# Designing a minibinder against gluconokinase

Target, gluconokinase from Actinomycetes: MASTAPLVVVMGVTGCGKSTIGALLAEKLDIAFAEGDDLHPPENVAKMSAGQPLTDEDRWPWLGKIADWLADHAAEGGVIPCSALKRSYRDRLRQGAPGVWFLHVDVDRETIVRRVSERKGHFMPATLVDSQFATLERLGPDEAGAAIDGTQTPEGIVEEALRTLG

Starting binder: SLSLREMLEELFREAPEMSMEELLSAMSEIYAEMEREFRRRARRAGRSPSGEPPPEEVLEDVLTPEQAERFEELHQRLVNYLMYFGQ

Predicted starting complex, target first:
């Protein structure tokens, strides 16, 4: 690894703990953290708040802002959660920030359903998360990154990520 | 308390005025009742219930095709909402 600090996108399906893991990882590495979802333009926020689907065309400006953030932190390092479920989304991020490394917090469907149900205090059928798993394109062998078992404690996940980065 | 049909009729009447969190809460109660009915049907048939989503057949006895389309639209809005806000 070069002497520069790491540049990490924490990816995975909703409910896997991307923000929790990302914040803890950034703290342990003493580097910047930003919430990727905060970078959505207002048009996307309106659609998301109404339960309307985002298209890939809706996502490109948002991914562009994430890529810009990553590029601005290329020397100092940074961690930003972004679901980044499709290879094409990850390609867009790498185009803007070639040194980026993807941390996939890998959690099975049943565990995601349980976590979301517990957090909301409501019964949630697995069909509510099926489309995310159907959309997920796992990291390819040519992609800089790793999948880490997300059923571990947040501390365990971060410790494993630090070992893999180092 | 309310039957699955009654719960669905109330949902359809009120859904246009609900926030997404209100819709999530209302739909959650319906999903839970569908799960309970699925399990009751499985026990009566001598089958082991699974952790799978309630089958569509639970709704087929209760909804017209038009109502089934409306329910699916609401379900899909929740899918999208949860995808974005993982709360």
């Amino acid at each position: 690894m070069a002497s520069t600090a790491p540049l990490v996108v924490v990816m995975g399906v909703t409910g896997c703990g991307k923000s929790t893991i990302g914040a803890l990882l950034a703290e342990k590495l003493d580097i910047a953290f930003a919430e990727g979802d905060d970078l959505h333009p207002p048009e996307n926020v309106a659609k998301m708040s109404a339960g309307q689907p985002l298209t890939d065309e809706d996502r490109w400006p948002w991914l562009g802002k994430i890529a810009d953030w990553l590029a601005d932190h290329a020397a100092e390092g940074g961690v930003i959660p972004c679901s980044a479920l499709k290879r094409s989304y990850r390609d867009r991020l790498r185009q803007g920030a070639p040194g980026v490394w993807f941390l996939h917090v890998d959690v099975d469907r049943e565990t995601i359903v349980r976590r979301v149900s517990e957090r909301k205090g409501h019964f949630m059928p697995a069909t509510l998360v099926d489309s995310q798993f159907a959309t997920l394109e796992r990291l390819g062998p040519d992609e800089a990154g790793a999948a880490i078992d997300g059923t571990q404690t947040p501390e365990g996940i971060v410790e494993e990520a630090l070992r893999t980065l180092g | 308390s309310l039957s699955l049909r009654e719960m669905l009729e109330e949902l359809f009447r009120e859904a246009p005025e609900m926030s997404m969190e209100e819709l999530l809460s209302a739909m959650s109660e319906i999903y839970a009742e569908m799960e309970r009915e699925f399990r009751r049907r499985a026990r009566r048939a001598g089958r082991s219930p699974s952790g799978e989503p309630p089958p569509e057949e639970v709704l087929e006895d209760v909804l017209t095709p038009e109502q089934a389309e409306r329910f699916e639209e609401l379900h899909q809005r929740l899918v999208n909402y949860l995808m974005y806000f993982g709360q």

Nothing here is measured: the structures and all effects on binding are computed predictions.

## 1. Position 20

Problem: Binder Met20, in helix 2, rests against target Ala50 and Gly51. What does p.Met20Phe do?

Solution: The variant scores far below the starting design, which remains the incumbent. No reliable binding mode emerges; perhaps a rigid ring cannot fit where flexible methionine does.

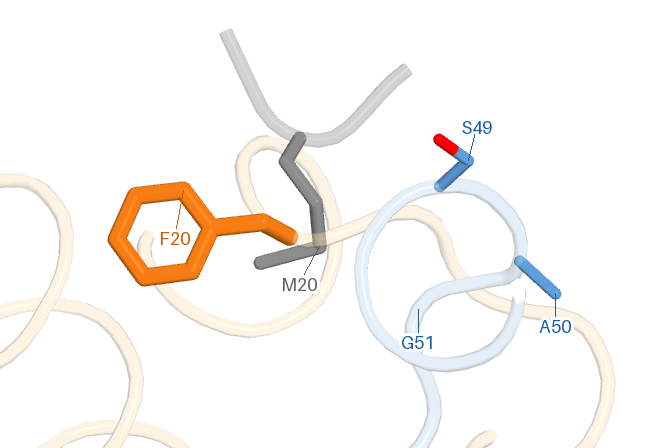
p.Met20Phe (old side chain gray, new orange) beside target Ser49, Ala50 and Gly51 (blue). Dashes in these pictures mark polar contacts in a single prediction; a bond that most other predictions lack is treated as absent in the text.

## 2. Position 86

Problem: Gly86, in the binder's tail, grazes target Thr14 and Arg119. How does p.Gly86Ala fare?

Solution: The calculation strongly disfavors it, and glycine stays. The binder's placement becomes uncertain, possibly because the tail needs glycine's small size or backbone freedom.

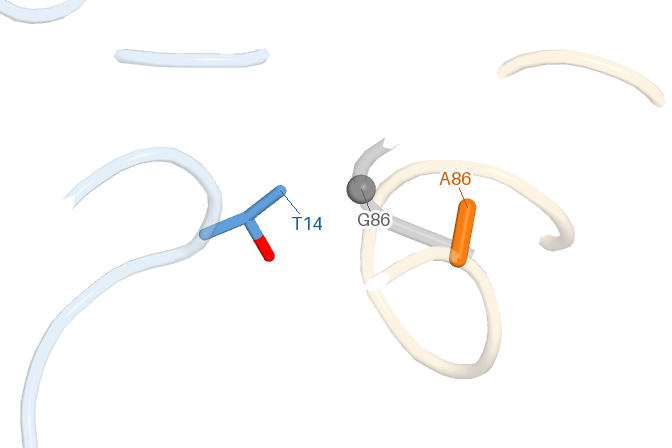
p.Gly86Ala beside target Thr14.

## 3. Position 75

Problem: Binder His75, in helix 4, lies against target Thr127 and Leu128. What follows from p.His75Gln?

Solution: The predicted effect is negative, so histidine stays. Glutamine finds no lasting contact, binder Ser28 loses its hydrogen bond to the target's Phe123 backbone, and binder Leu82 leaves target Leu128. The flat ring probably offers a better packing surface.

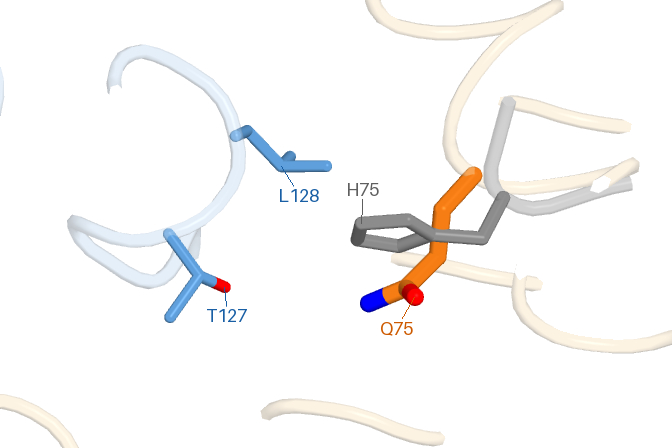
p.His75Gln with target Thr127 and Leu128.

## 4. Positions 21, 24 and 84

Problem: In binder helix 2, Glu21 forms a salt bridge with target Lys120, and Leu24 touches that lysine and target Met124. In helix 4, Tyr84 contacts target Met48, Pro53 and Leu54 and hydrogen-bonds to the target backbone at Gln52 and Leu54. What does p.Glu21Gln + p.Leu24Ile + p.Tyr84Ile do?

Solution: It is predicted to bind much more weakly and is dropped. No dependable complex emerges. Losing a charge, reshaping leucine or removing a ring could each contribute.

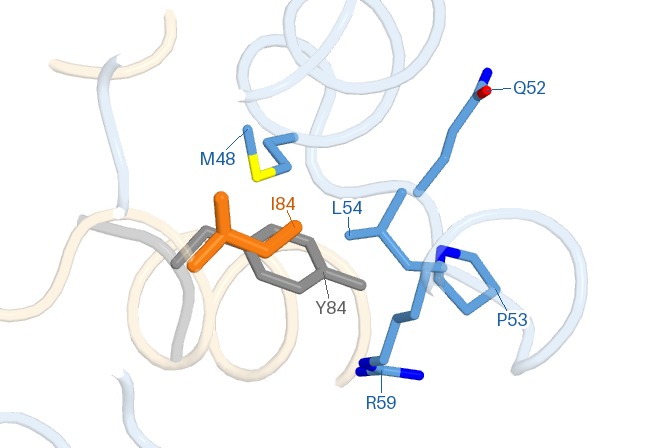
p.Tyr84Ile, overlaid on the incumbent's pose, near target Met48, Gln52, Pro53 and Leu54.

## 5. Position 31

Problem: Binder Tyr31, in helix 2, nestles against target Phe123, Pro125 and Leu128. How does p.Tyr31Asp compare?

Solution: It scores below the incumbent, so tyrosine stays. The binding geometry is uncertain, but a short, charged side chain probably suits this hydrophobic patch poorly.

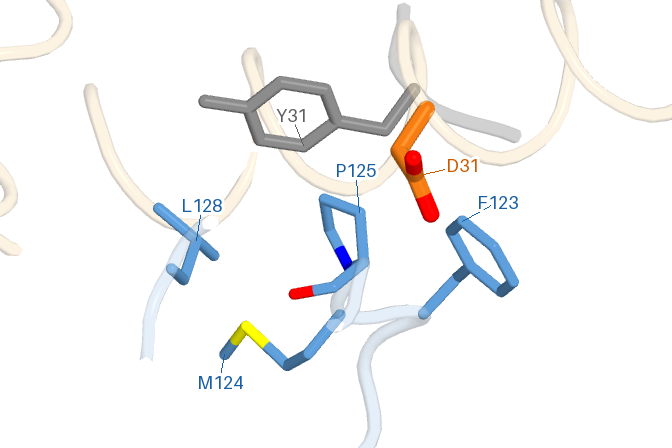
p.Tyr31Asp, overlaid on the incumbent's pose, near target Phe123, Pro125 and Leu128.

## 6. Positions 24, 80 and 82

Problem: In binder helix 4, Asn80 lies along target Gly51 to Pro53, hydrogen-bonding to the glycine's backbone, and Leu82 touches target Leu128. Binder Leu24 meets target Lys120 and Met124. What comes of p.Leu24Ile + p.Asn80Ile + p.Leu82Phe?

Solution: The calculation disfavors the set, and none is kept. Isoleucine cannot replace asparagine's side-chain hydrogen bonding, but without a trustworthy structure the cause stays open.

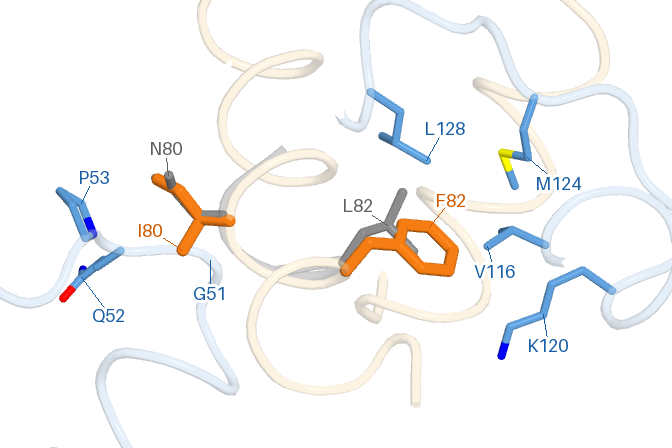
p.Asn80Ile + p.Leu82Phe near target Gly51, Pro53, Met124 and Leu128.

## 7. Positions 24, 80 and 83

Problem: Binder Met83, in helix 4, touches target Gln132, and its backbone hydrogen-bonds to target Thr14. Binder Leu24 and Asn80 hold the contacts just described. What does p.Leu24Trp + p.Asn80Leu + p.Met83His do?

Solution: It is predicted to destabilize the complex and is discarded. The binder cannot be placed reliably, and no single edit can be blamed.

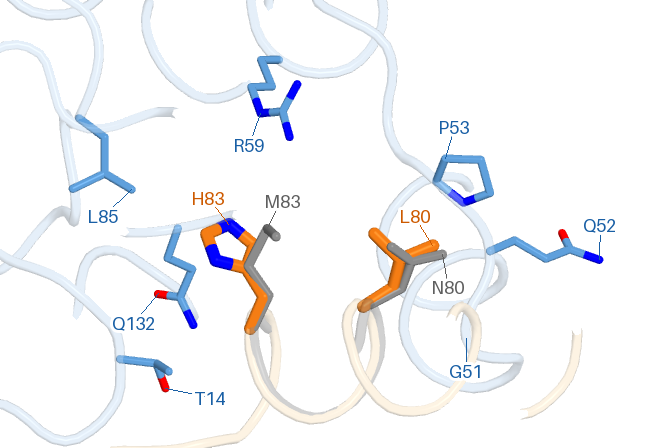
p.Asn80Leu + p.Met83His near target Thr14, Gly51, Arg59 and Gln132.

## 8. Position 87

Problem: The binder's terminal Gln87 hydrogen-bonds through its backbone to target Arg119. How does p.Gln87Arg fare?

Solution: Predicted to bind more tightly, it becomes the incumbent. Arginine forms salt bridges with target Glu35 and Asp37. This charge pairing likely outweighs the hydrogen bond that binder Tyr84 loses to target Gln52.

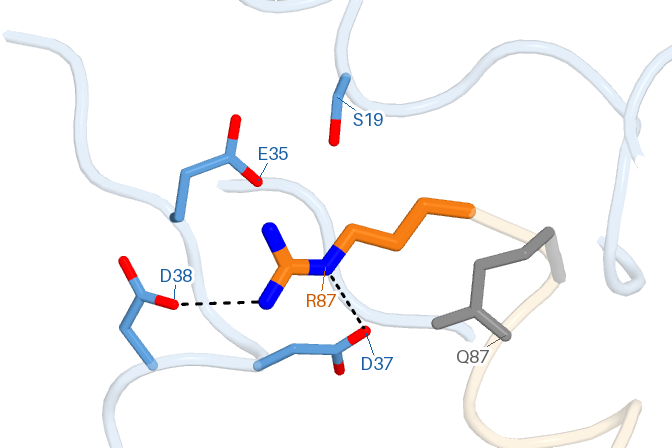
p.Gln87Arg, with the old binder overlaid on the new pose, near target Glu35 and Asp37.

## 9. Position 25

Problem: Binder Ser25, in helix 2, only brushes target His122. What follows from p.Ser25Tyr?

Solution: The predicted effect is strongly negative, and serine stays. No convincing arrangement is found; there may be too little room for tyrosine.

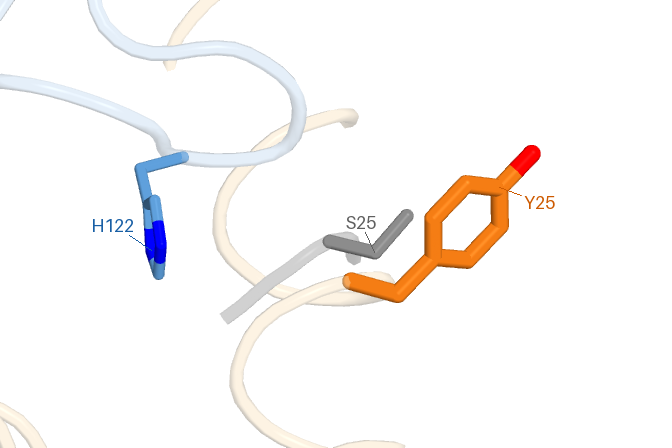
p.Ser25Tyr beside target His122.

## 10. Position 24

Problem: Binder Leu24 now sits against target Lys120, His122 and Met124. What does p.Leu24Ile do alone?

Solution: It scores below the incumbent and is dropped. Isoleucine merely skims target His122 and Met124. Binder Tyr84 regains its bond to target Gln52, but binder Met20, Leu82 and Gly86 lose contacts. Branching next to the backbone probably shortens the side chain's reach.

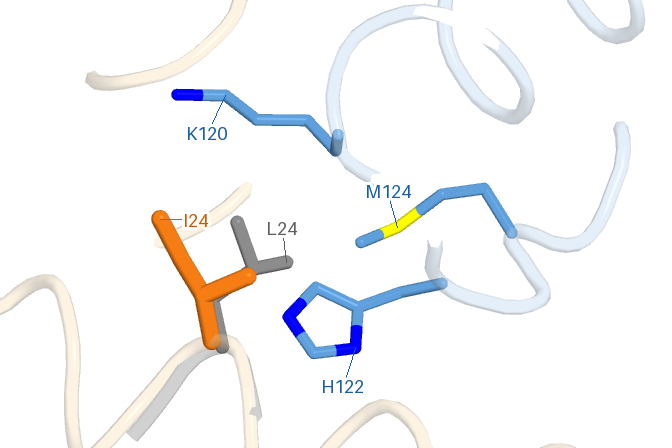
p.Leu24Ile with target Lys120, His122 and Met124.

## 11. Position 79

Problem: Binder Val79, in helix 4, leans on target Leu128. How does p.Val79Ala compare?

Solution: The calculation favors it, making it the incumbent. Alanine keeps that contact, and binder His75 gains a hydrogen bond to target Thr127. A smaller, helix-friendly residue may let its neighbors settle better.

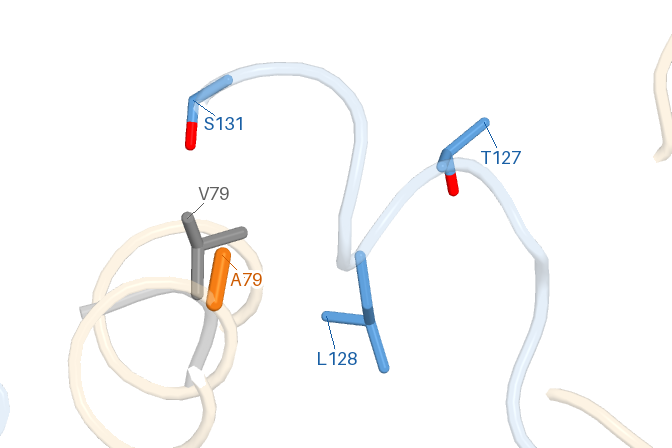
p.Val79Ala with target Thr127, Leu128 and Ser131.

## 12. Position 24

Problem: Binder Leu24 still contacts target Lys120, His122 and Met124. What comes of p.Leu24Thr?

Solution: Weaker binding is predicted, so leucine stays. Threonine hardly reaches target His122 and Met124, binder Glu21 loses its salt bridge, and binder Leu82 leaves target Met124. Like isoleucine, threonine branches early and probably underfills this spot.

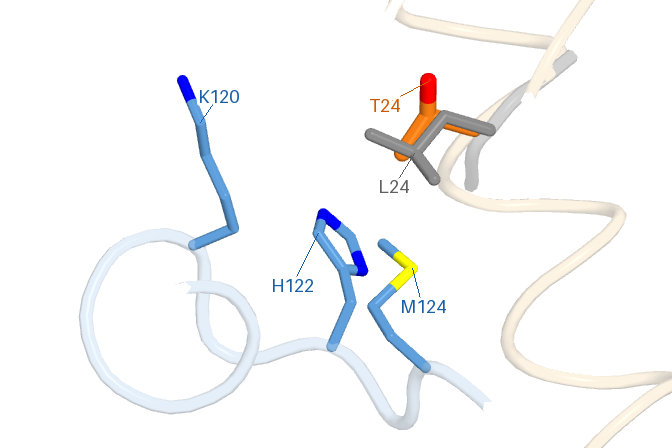
p.Leu24Thr with target Lys120, His122 and Met124.

## 13. Positions 55, 83 and 84

Problem: Binder Pro55, in helix 3, has no persistent target contact. Binder Met83 touches target Gln132, while binder Tyr84 contacts target Met48 and Leu54 and hydrogen-bonds to the target backbone at Gln52 and Leu54. What does p.Pro55Leu + p.Met83Glu + p.Tyr84Phe do?

Solution: It scores above the incumbent, and all three edits carry forward. Glu83 keeps the Gln132 contact, adding a salt bridge to target Arg59 and a backbone hydrogen bond to target Thr14. Phe84 gives up tyrosine's hydrogen bonds and lies against target Asp37 and Met48. Leu55 grazes target Pro125, and binder Glu35 meets target Phe123. The new charge pair plausibly helps, though no edit is isolated.

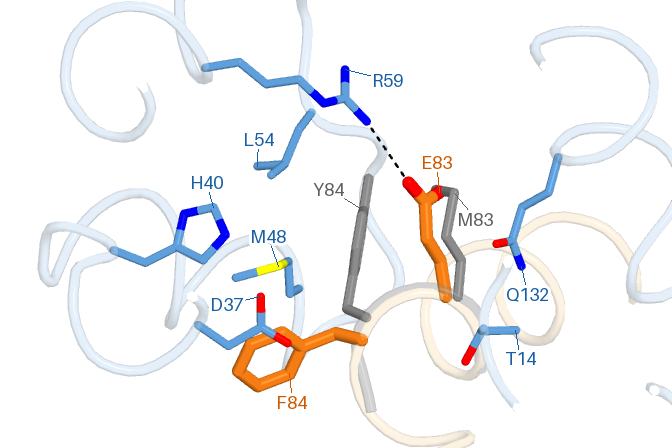
p.Met83Glu + p.Tyr84Phe with target Thr14, Asp37, Met48, Arg59 and Gln132.

## 14. Position 21

Problem: Binder Glu21 pairs with target Lys120. How does p.Glu21Tyr fare?

Solution: It is disfavored by the calculation and dropped. Tyrosine holds no steady contact, and binder Leu24 leaves target Lys120. Binder Phe85 trades target Ser49 for that lysine, and binder Gly86 gains a backbone bond to target Thr14, apparently too little to replace the salt bridge.

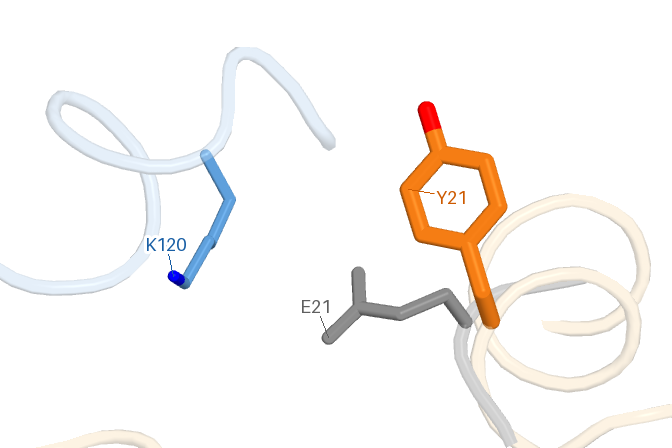
p.Glu21Tyr beside target Lys120.

## 15. Position 28

Problem: Binder Ser28, in helix 2, touches target His122 and hydrogen-bonds to the target's Phe123 backbone. What follows from p.Ser28Asp?

Solution: It is predicted to destabilize the complex greatly, so serine stays. Aspartate keeps both contacts and adds target Gly121, but the binder shifts: its Glu21 and Leu24 lose target Lys120, and Leu24 also loses target Met124. Accommodating a larger, charged group probably displaces the helix.

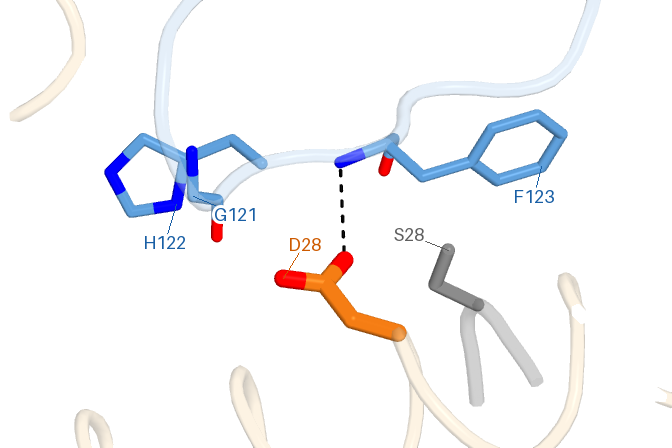
p.Ser28Asp with target Gly121, His122 and Phe123.

## 16. Position 17

Problem: Binder Glu17, in helix 1, makes no lasting target contact. What does p.Glu17Gly do?

Solution: The predicted effect is roughly neutral, and the incumbent stands. Glycine does not engage the target either, which likely explains the result.

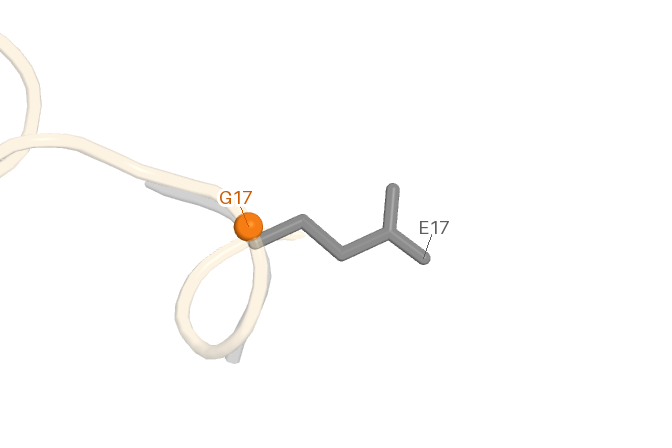
p.Glu17Gly, with no target residue near enough to show.

## 17. Position 54

Problem: Pro54, in a binder loop, has no regular partner on the target. How does p.Pro54Asn compare?

Solution: It scores about level with the incumbent and is not adopted. Asparagine also finds no partner, suggesting that this position contributes little.

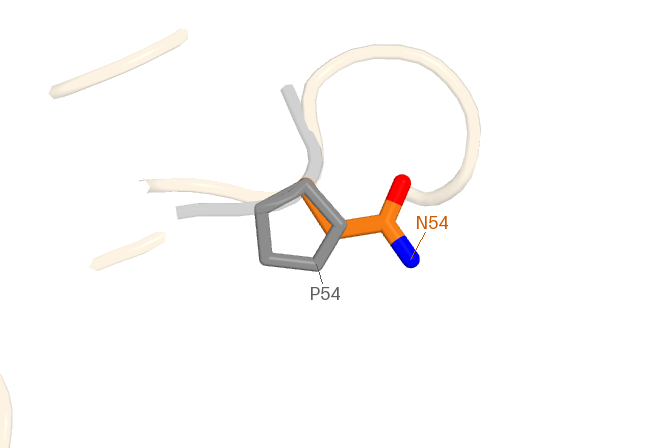
p.Pro54Asn, with no target residue close enough to draw.

## 18. Position 83

Problem: Binder Glu83 engages target Thr14, Arg59 and Gln132. What comes of p.Glu83Pro?

Solution: Far weaker binding is predicted, and glutamate stays. Proline loses the salt bridge and backbone hydrogen bond, only brushing target Thr14 and Gln132. Binder Leu24, Tyr31 and Phe85 also lose contacts, perhaps because proline distorts helix 4.

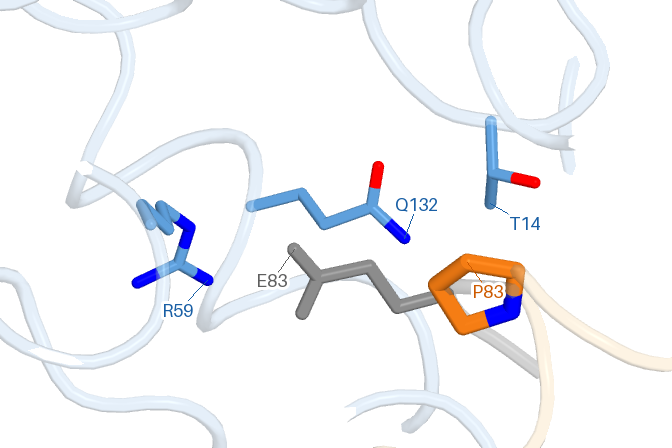
p.Glu83Pro with target Thr14, Arg59 and Gln132.

## What this target wants

The best design is variant 13, which carries p.Pro55Leu + p.Val79Ala + p.Met83Glu + p.Tyr84Phe + p.Gln87Arg. It scores far above the start, with a confidently predicted interface.

Final binder: SLSLREMLEELFREAPEMSMEELLSAMSEIYAEMEREFRRRARRAGRSPSGEPPLEEVLEDVLTPEQAERFEELHQRLANYLEFFGR

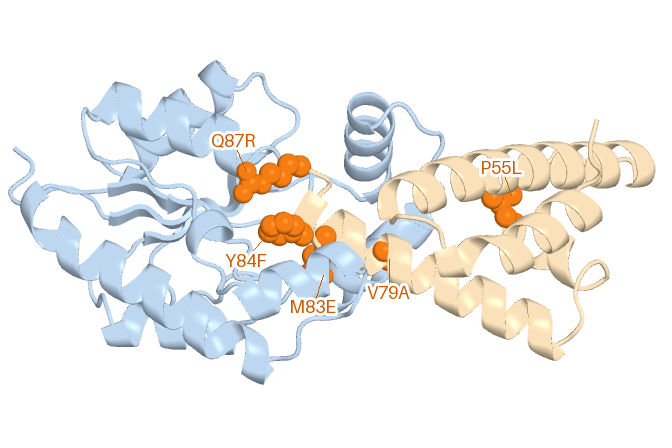
The final complex, target pale blue and binder pale orange, with side chains changed from the start as orange spheres.

In binder helix 2, the predictions favor flexible Met20 against target Ala50 and Gly51, acidic Glu21 opposite target Lys120, and Leu24 reaching target His122 and Met124. Small, neutral Ser28 bonds to the target backbone, and aromatic Tyr31 covers target Phe123, Pro125 and Leu128.

In helix 4 and the tail, they favor His75 and small Ala79 by target Leu128, glycine at 86, and basic Arg87 facing target Glu35 and Asp37. Acidic Glu83 opposite target Arg59 and aromatic Phe84 on target Met48 are favored as a set with Leu55.

The predictions argue against aromatic bulk at binder positions 20, 21 and 25, early branching at 24, aspartate at 28 or 31, glutamine at 75, proline at 83, and even an added methyl at 86.